A protein surface that mixes exposed hydrocarbon with charged groups poses a double problem: a binder must cover the nonpolar side chains while giving the polar ones partners to replace the water they lose. The site on this target, a bacterial cold shock domain-containing protein, is such a surface, with valine, leucine and cysteine lying among histidines, arginines and glutamates.

The target sequence is MFDAVVVSFDEARGDGLLRDDRGRDYYFHCVHIADGTRLIDAGALVSARRAVGLRGRDEATDVVKL

The starting design, a helical minibinder of 80 residues, is SEATKEMERILKEEEPKLSAVNLEVVKKYLDYLKQWDQWIEETKNSGLSEEEKAKEIKTYENMQLNALEDVKEHIEYVHQ

Here is the predicted structure of the unmutated complex.
Amino acid sequence: MFDAVVVSFDEARGDGLLRDDRGRDYYFHCVHIADGTRLIDAGALVSARRAVGLRGRDEATDVVKL
Amino acid sequence: SEATKEMERILKEEEPKLSAVNLEVVKKYLDYLKQWDQWIEETKNSGLSEEEKAKEIKTYENMQLNALEDVKEHIEYVHQ
């Protein structure tokens, strides 16, 4: 698990970006918002797990609102 | 859904061609589509108006189509 901030979330696309304390971005889909709300605000503080995504991009899973 | 069926077809076609890592990523994306299928079913069974149901279902279907296109682009990239 790592701490991050939600940089963006597009409600129509159901995806967004997290940024960790080193400035790395992680892509995520709304299926991974752990409380089941399917939505999250930009600026929200979260914890998440790192995953490998398409073409090796950094992705996040288990996104927990703090 | 139509997107989930297409992803299942792609997975079967690509299984002998992809590395273990790439295959795992495609399987993960299939699981996303199935989660969205589940949310579509929940919406159909909800207390929302028919108009609200249709709008929400279309949103989930668009998410599925976007994810499907992302996987197709990934497969094209890997095969270059």

All structures and outcomes here are computed rather than measured, with each substitution judged by how a prediction rates the resulting interface.

The binder approaches with its second and third helices. On helix 2, Tyr29, Tyr32, Trp36 and Trp39 line up along the target stretch from His29 to His32. At one end of the site, binder Val25, Asp70 and His74 meet target Leu54; at the other, binder Glu42 and Tyr60 hold target Arg38. Each round modifies the best design so far, called the parent, and its substitutions are carried forward only if they improve on it.

Round 1 changes tyrosine 60 to phenylalanine on helix 3, and the variant is predicted to bind worse. In the parent, Tyr60 forms a hydrogen bond to target Arg38. Phenylalanine keeps the ring but lacks the hydroxyl, so losing that bond is a plausible cause, although the variant cannot be placed reliably enough to inspect its contacts.

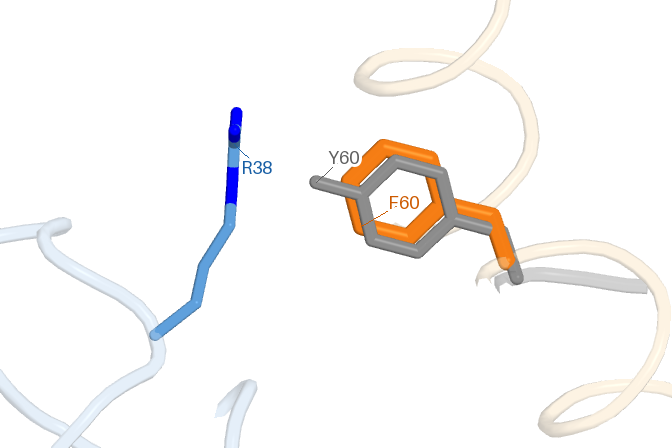
Tyrosine 60 to phenylalanine beside target Arg38, with the old side chain in gray, the new one in orange and the target in blue. Each close-up shows one of several predicted models, with close polar atoms joined by dashes; only those that persist from model to model count as bonds in the text.

In round 2, asparagine 66 to phenylalanine on helix 3 is predicted to be advantageous. Asn66 only grazes target Arg13, whereas Phe66 rests against it, probably because an aromatic face suits arginine's flat, charged tip and hydrocarbon stem. Nearby, binder Asp70 gains salt bridges to target Arg55 and Arg57 and a backbone hydrogen bond with Arg55. This variant becomes the parent.

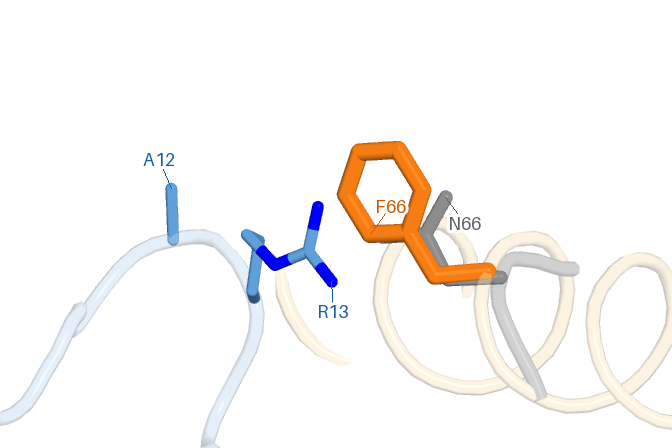
Asparagine 66 to phenylalanine, with target Ala12 and Arg13.

Round 3 takes glutamate 42 to aspartate on helix 2, giving what is expected to be a weaker binder. Glu42 forms a salt bridge with target Arg38, but Asp42 makes no consistent contact. The charge is the same, so the likely problem is reach, as aspartate is one methylene shorter. New packing of binder Tyr60 against that arginine does not compensate.

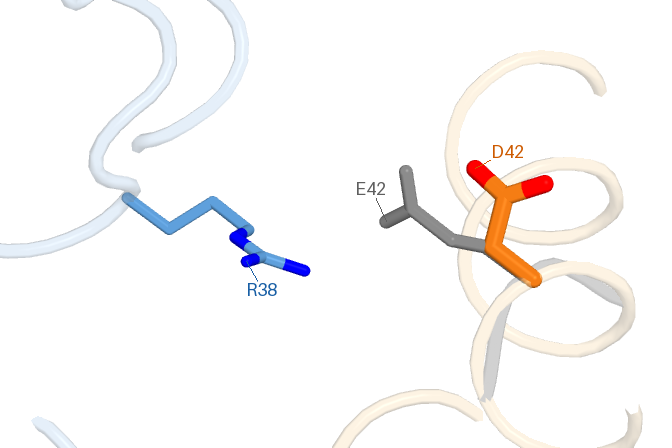
Glutamate 42 to aspartate, with target Arg38.

Tyrosine 29 to asparagine, on helix 2 in round 4, is predicted to be severely damaging. Tyr29 does two jobs, lying against target His29 and Leu54 while hydrogen bonding to target Arg57 and Glu59. Asparagine is presumably too small to span these partners, and the variant has no dependable modelled position on the target.

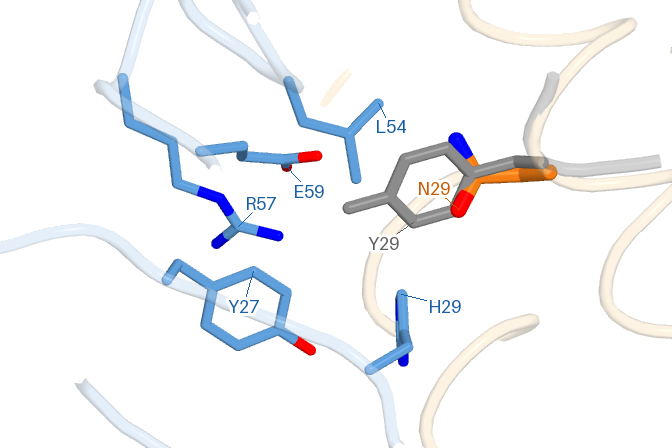
Tyrosine 29 to asparagine among target Tyr27, His29, Leu54, Arg57 and Glu59.

Round 5 changes tyrosine 32 to aspartate, one turn along helix 2, and the result is predicted to bind better. Asp32 gives up the ring's packing against target His29 and hydrogen bonds to it instead, while keeping contact with target Val31 and the bond to target His32. A compact carboxylate seems well suited to bridging two histidines.

Other contacts shift too. Binder Val25 now touches target Val52, and binder Tyr29 packs against target Glu59. Binder Lys28 trades a hydrogen bond to the backbone of that valine for a salt bridge with that glutamate. Asp32 joins Phe66 in the parent.

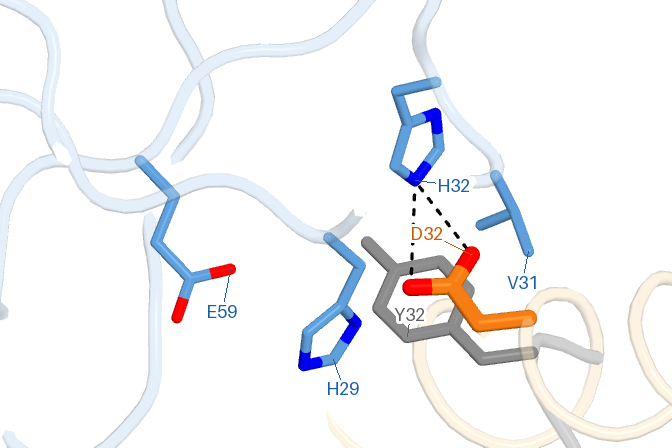
Tyrosine 32 to aspartate, with target His29, Val31, His32 and Glu59.

In round 6, alanine 67 to leucine on helix 3 is predicted to be damaging. Neither side chain does more than brush target His29. Meanwhile binder Asp32 loses its bond to that histidine, and binder Val25 and Asp70 lose packing against target Val52 and Leu54, respectively. The added bulk appears to disturb the fit without making a useful contact.

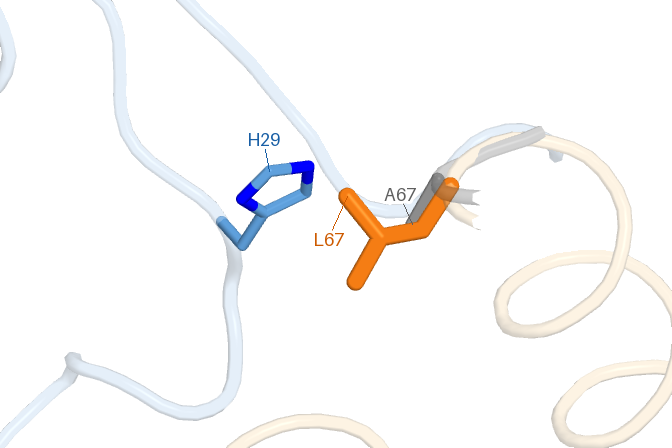
Alanine 67 to leucine near target His29.

Round 7 converts valine 25 to isoleucine on helix 2, and a much weaker binder is expected. Val25 fits against the target strand at Val52, Gly53 and Leu54, but Ile25 scarcely meets these residues, and the bond from binder Asp32 to target His29 disappears. There may be too little room here for even one more carbon.

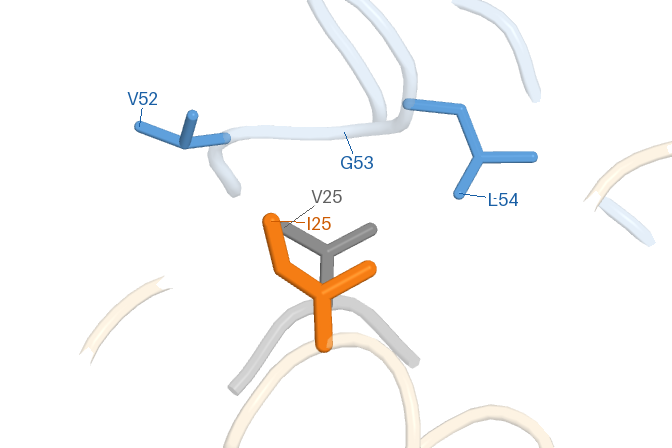
Valine 25 to isoleucine, with target Val52, Gly53 and Leu54.

With tyrosine 29 to phenylalanine in round 8, the design is predicted to bind far worse. The ring still lies against target His29 and Leu54, but the hydrogen bonds to target Arg57 and Glu59 are gone. Binder Val25 also slips from target Val52 and Gly53, and binder Asp32 loses its bond to target His29. Together with the asparagine result, this suggests that the position needs both a ring and the hydroxyl it holds in place.

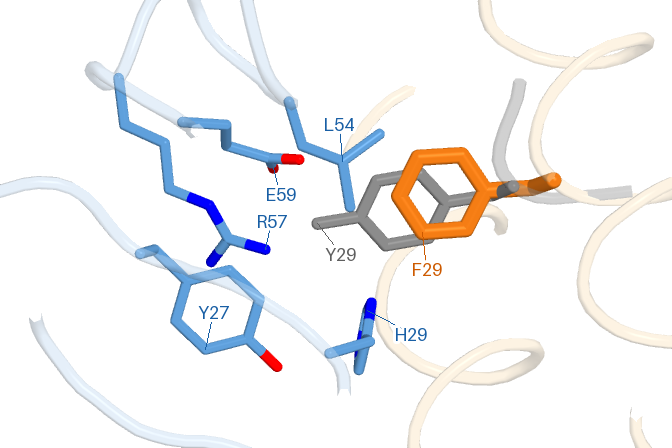
Tyrosine 29 to phenylalanine among target Tyr27, His29, Leu54, Arg57 and Glu59.

Round 9 combines alanine 3 to leucine, aspartate 31 to glycine and asparagine 62 to glycine, one on each helix. The set is predicted to be tolerated, with essentially no change. None of these positions holds a steady contact with the target before or after, which may explain the indifference, though binder Val71 does lose contact with target Leu54. The parent stays as it is.

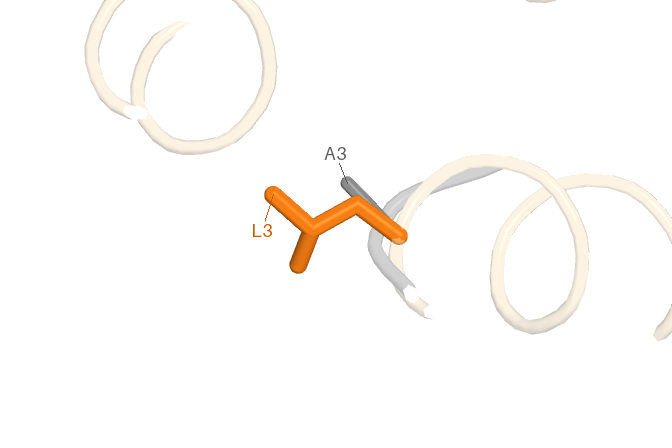
Alanine 3 to leucine, with no target residue close enough to be drawn.

In round 10, threonine 59 to tyrosine on helix 3 is predicted to be strongly damaging. Thr59 only skims target Ala12 and Arg38, while Tyr59 packs against target Glu11 and Ala12 and bonds to the Glu11 backbone. However, binder Asp32 loses its bond to target His29, and binder Trp36 leaves target Cys30. New contacts at the rim may come at the expense of the fit at the centre.

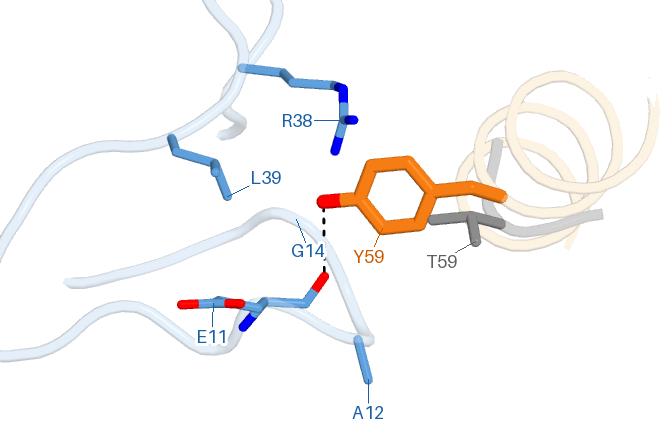
Threonine 59 to tyrosine, with target Glu11, Ala12, Gly14, Arg38 and Leu39.

Round 11 introduces aspartate 32 to alanine together with glutamate 56 to tyrosine and glutamate 73 to tryptophan, the latter two on helix 3. The variant is expected to be a far weaker binder, and no trustworthy arrangement of the complex emerges. Alanine cannot make Asp32's bonds to target His29 and His32, tyrosine cannot keep Glu56's salt bridge to target Arg38, and tryptophan adds bulk where Glu73 hardly reaches target Arg55. Their separate effects are unknown.

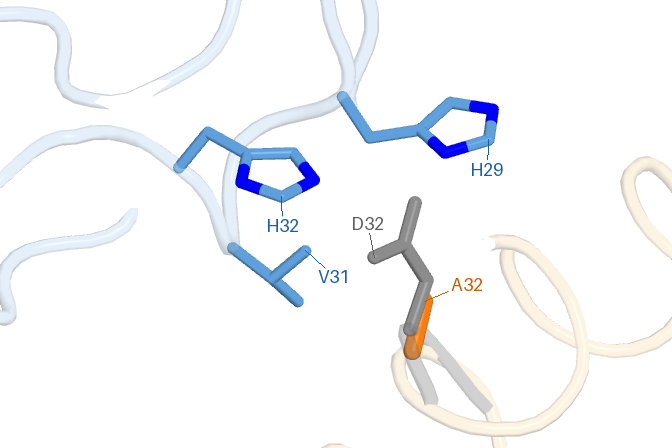
Aspartate 32 to alanine, laid onto the parent's pose, with target His29, Val31 and His32.

Tryptophan 36 to tyrosine, on helix 2 in round 12, is predicted to make binding much worse. Trp36 covers target His29, Cys30 and Val31, whereas Tyr36 reaches only the valine. Binder Val25 also loses target Val52, and binder Asp32 its bond to target His29. The broad indole seems to fill a space that a single ring cannot.

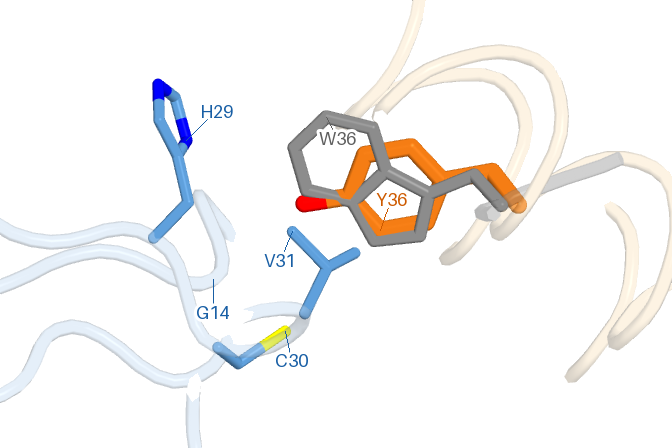
Tryptophan 36 to tyrosine, with target Gly14, His29, Cys30 and Val31.

Round 13 brings together lysine 28 to arginine on helix 2, glutamate 56 to aspartate and glutamate 73 to tyrosine. This combination is predicted to be highly advantageous. Arg28 keeps the salt bridge to target Glu59 and adds a hydrogen bond to the backbone of target Val52, as a guanidinium group with several donors can. Tyr73 lies against target Arg55, which Glu73 only grazes, while Asp56 gives up the salt bridge to target Arg38. The new contacts plausibly outweigh the lost one, but no single substitution can be credited. All three pass into the parent.

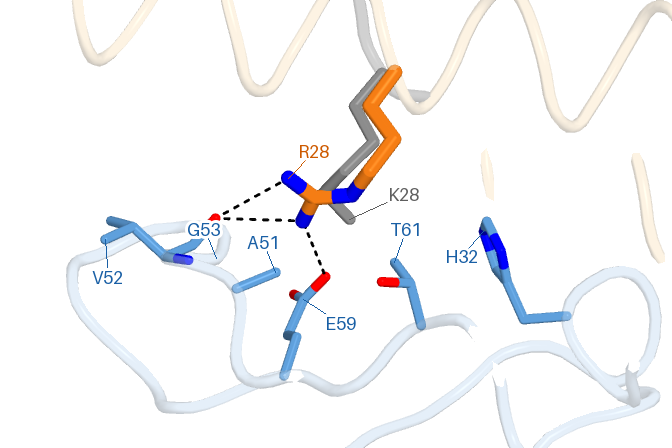
Lysine 28 to arginine, with target His32, Ala51, Val52, Gly53, Glu59 and Thr61.

Round 14 changes arginine 28 to glutamine, phenylalanine 66 to isoleucine and aspartate 70 to histidine, and the variant is predicted to bind far worse. Its placement is too uncertain to show new contacts. The substitutions remove the charge that pairs with target Glu59, the ring on target Arg13 and the helix 3 carboxylate that pairs with target Arg55 and Arg57. Any of these losses could contribute.

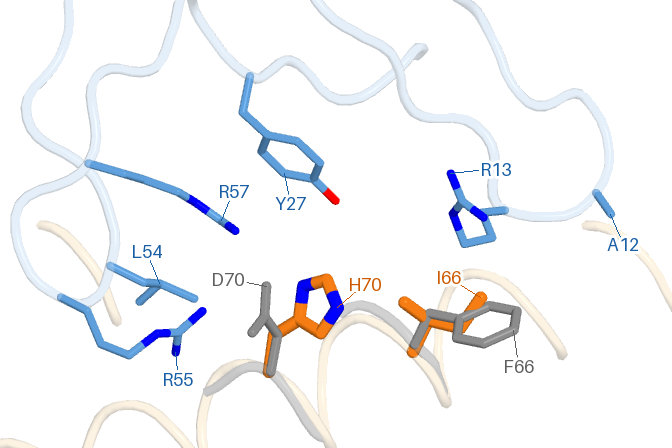
Aspartate 70 to histidine and phenylalanine 66 to isoleucine, laid onto the parent's pose, with target Arg13, Leu54, Arg55 and Arg57.

In round 15, aspartate 32 to glutamate, phenylalanine 66 to tyrosine and tyrosine 77 to glutamine yield what is expected to be a much weaker binder. Glu32 keeps its contacts with target Val31 and His32 but misses the bond to target His29. On helix 3, Tyr66 and Gln77 still meet target Arg13 and Arg55, respectively, yet binder Asp70 loses its hold on target Leu54 and Arg55. New contacts with those two residues from binder Asn22 and Val78 do not make up for this. The interface appears to shift, though the cause is not isolated.

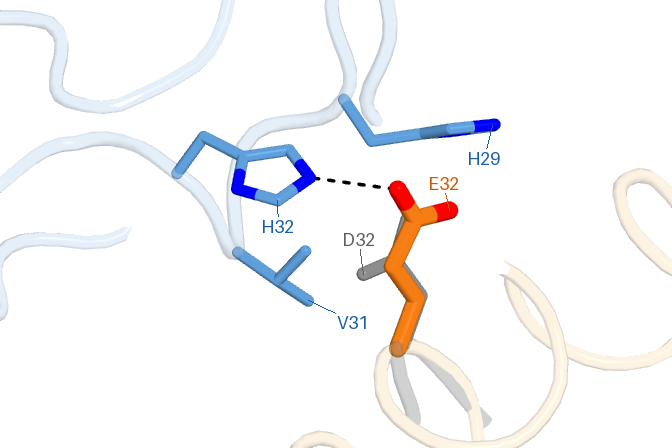
Aspartate 32 to glutamate, with target His29, Val31 and His32.

Round 16 combines tryptophan 36 to tyrosine, tyrosine 60 to isoleucine and tyrosine 73 to glutamate, a set predicted to be severely damaging. Tyr36 again reaches only target Val31, Ile60 touches target Arg38 without a hydrogen bond, and Glu73 largely lets go of target Arg55. Also lost are the links from binder Asp32, Glu42 and Met63 to target His29, Arg38 and Arg13, respectively. Given round 12, the change at position 36 could explain much of this.

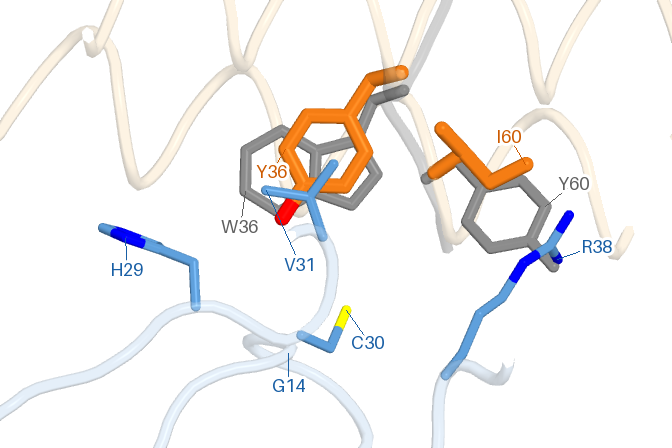
Tryptophan 36 to tyrosine and tyrosine 60 to isoleucine, with target His29, Cys30, Val31 and Arg38.

In round 17, tryptophan 39 to glutamate on helix 2 gives a design predicted to bind much worse. Trp39 lies across target Cys30, Val31 and Arg38, and without it no reliable binding geometry is found. A carboxylate could in principle pair with the arginine, but it probably cannot replace so large a nonpolar surface.

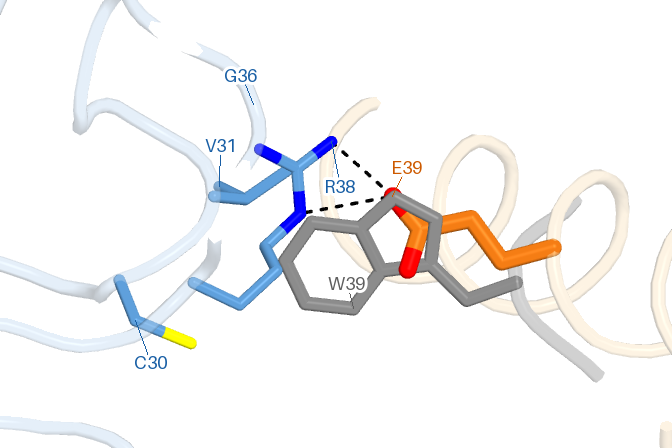
Tryptophan 39 to glutamate, with target Cys30, Val31, Gly36 and Arg38.

Round 18 takes tryptophan 39 to methionine, glutamate 42 to aspartate and methionine 63 to glutamine. A far weaker binder is expected. Met39 retains only target Arg38, and Asp42 again falls short of that residue. On helix 3, Gln63 keeps target Arg13 and Gly14 but exchanges packing against target Ala12 for a bond to the backbone of target Glu11. Binder Asp32 also loses its bond to target His29. Reduced cover of target Cys30 and Val31 may matter, but the three effects cannot be separated.

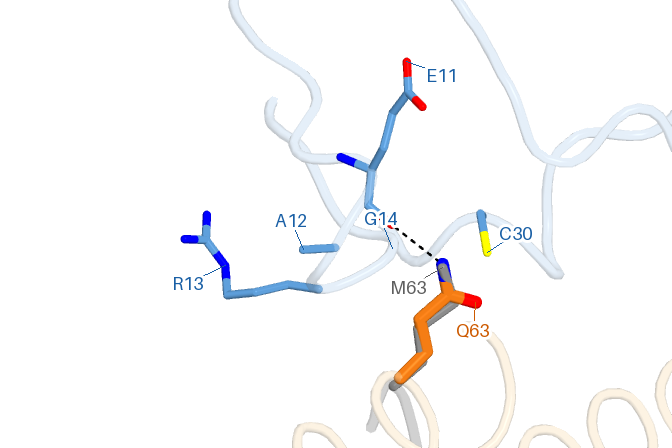
Methionine 63 to glutamine, with target Glu11, Ala12, Arg13, Gly14 and Cys30.

The best design overall is the parent established in round 13. It differs from the start by Arg28, Asp32, Asp56, Phe66 and Tyr73, and is predicted to bind far better, with a confidently modelled interface.

Its sequence is SEATKEMERILKEEEPKLSAVNLEVVKRYLDDLKQWDQWIEETKNSGLSEEEKAKDIKTYENMQLFALEDVKYHIEYVHQ

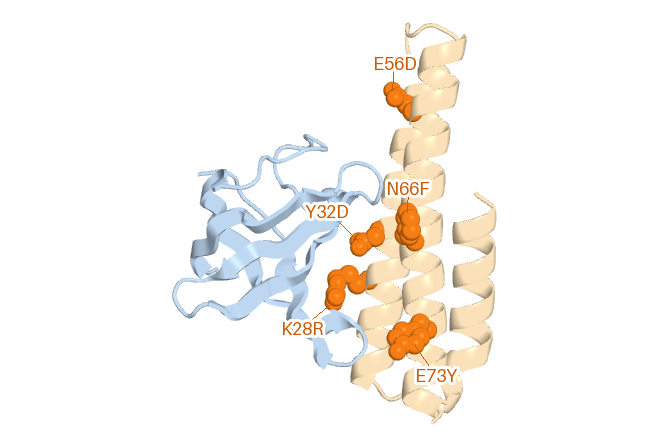
The final complex, with the target in pale blue, the binder in pale orange and side chains that differ from the start as orange spheres.

The predictions favor a binder whose helix 2 fits this target closely: a small valine at 25, a tyrosine with both ring and hydroxyl at 29, and a short carboxylate at 32 bridging target His29 and His32. Broad tryptophans at 36 and 39 cover target Cys30 and Val31, while a full-length glutamate at 42 joins helix 3's Tyr60 in holding target Arg38. Elsewhere on helix 3, they favor an aromatic ring at 66 against target Arg13. Binder Arg28, Asp70 and Tyr73 also appear well matched to the target's charged residues, although their support comes only from combined substitutions.

The changes to avoid, on these predictions, are removing the hydroxyl at 29 or 60, shrinking either tryptophan, shortening the acid at 42 and adding bulk at 25, 59 or 67. Many of the variants expected to bind worse lose the bond between binder Asp32 and target His29, even when the substitution lies elsewhere, so a new contact seems worth having only if it leaves this central fit intact.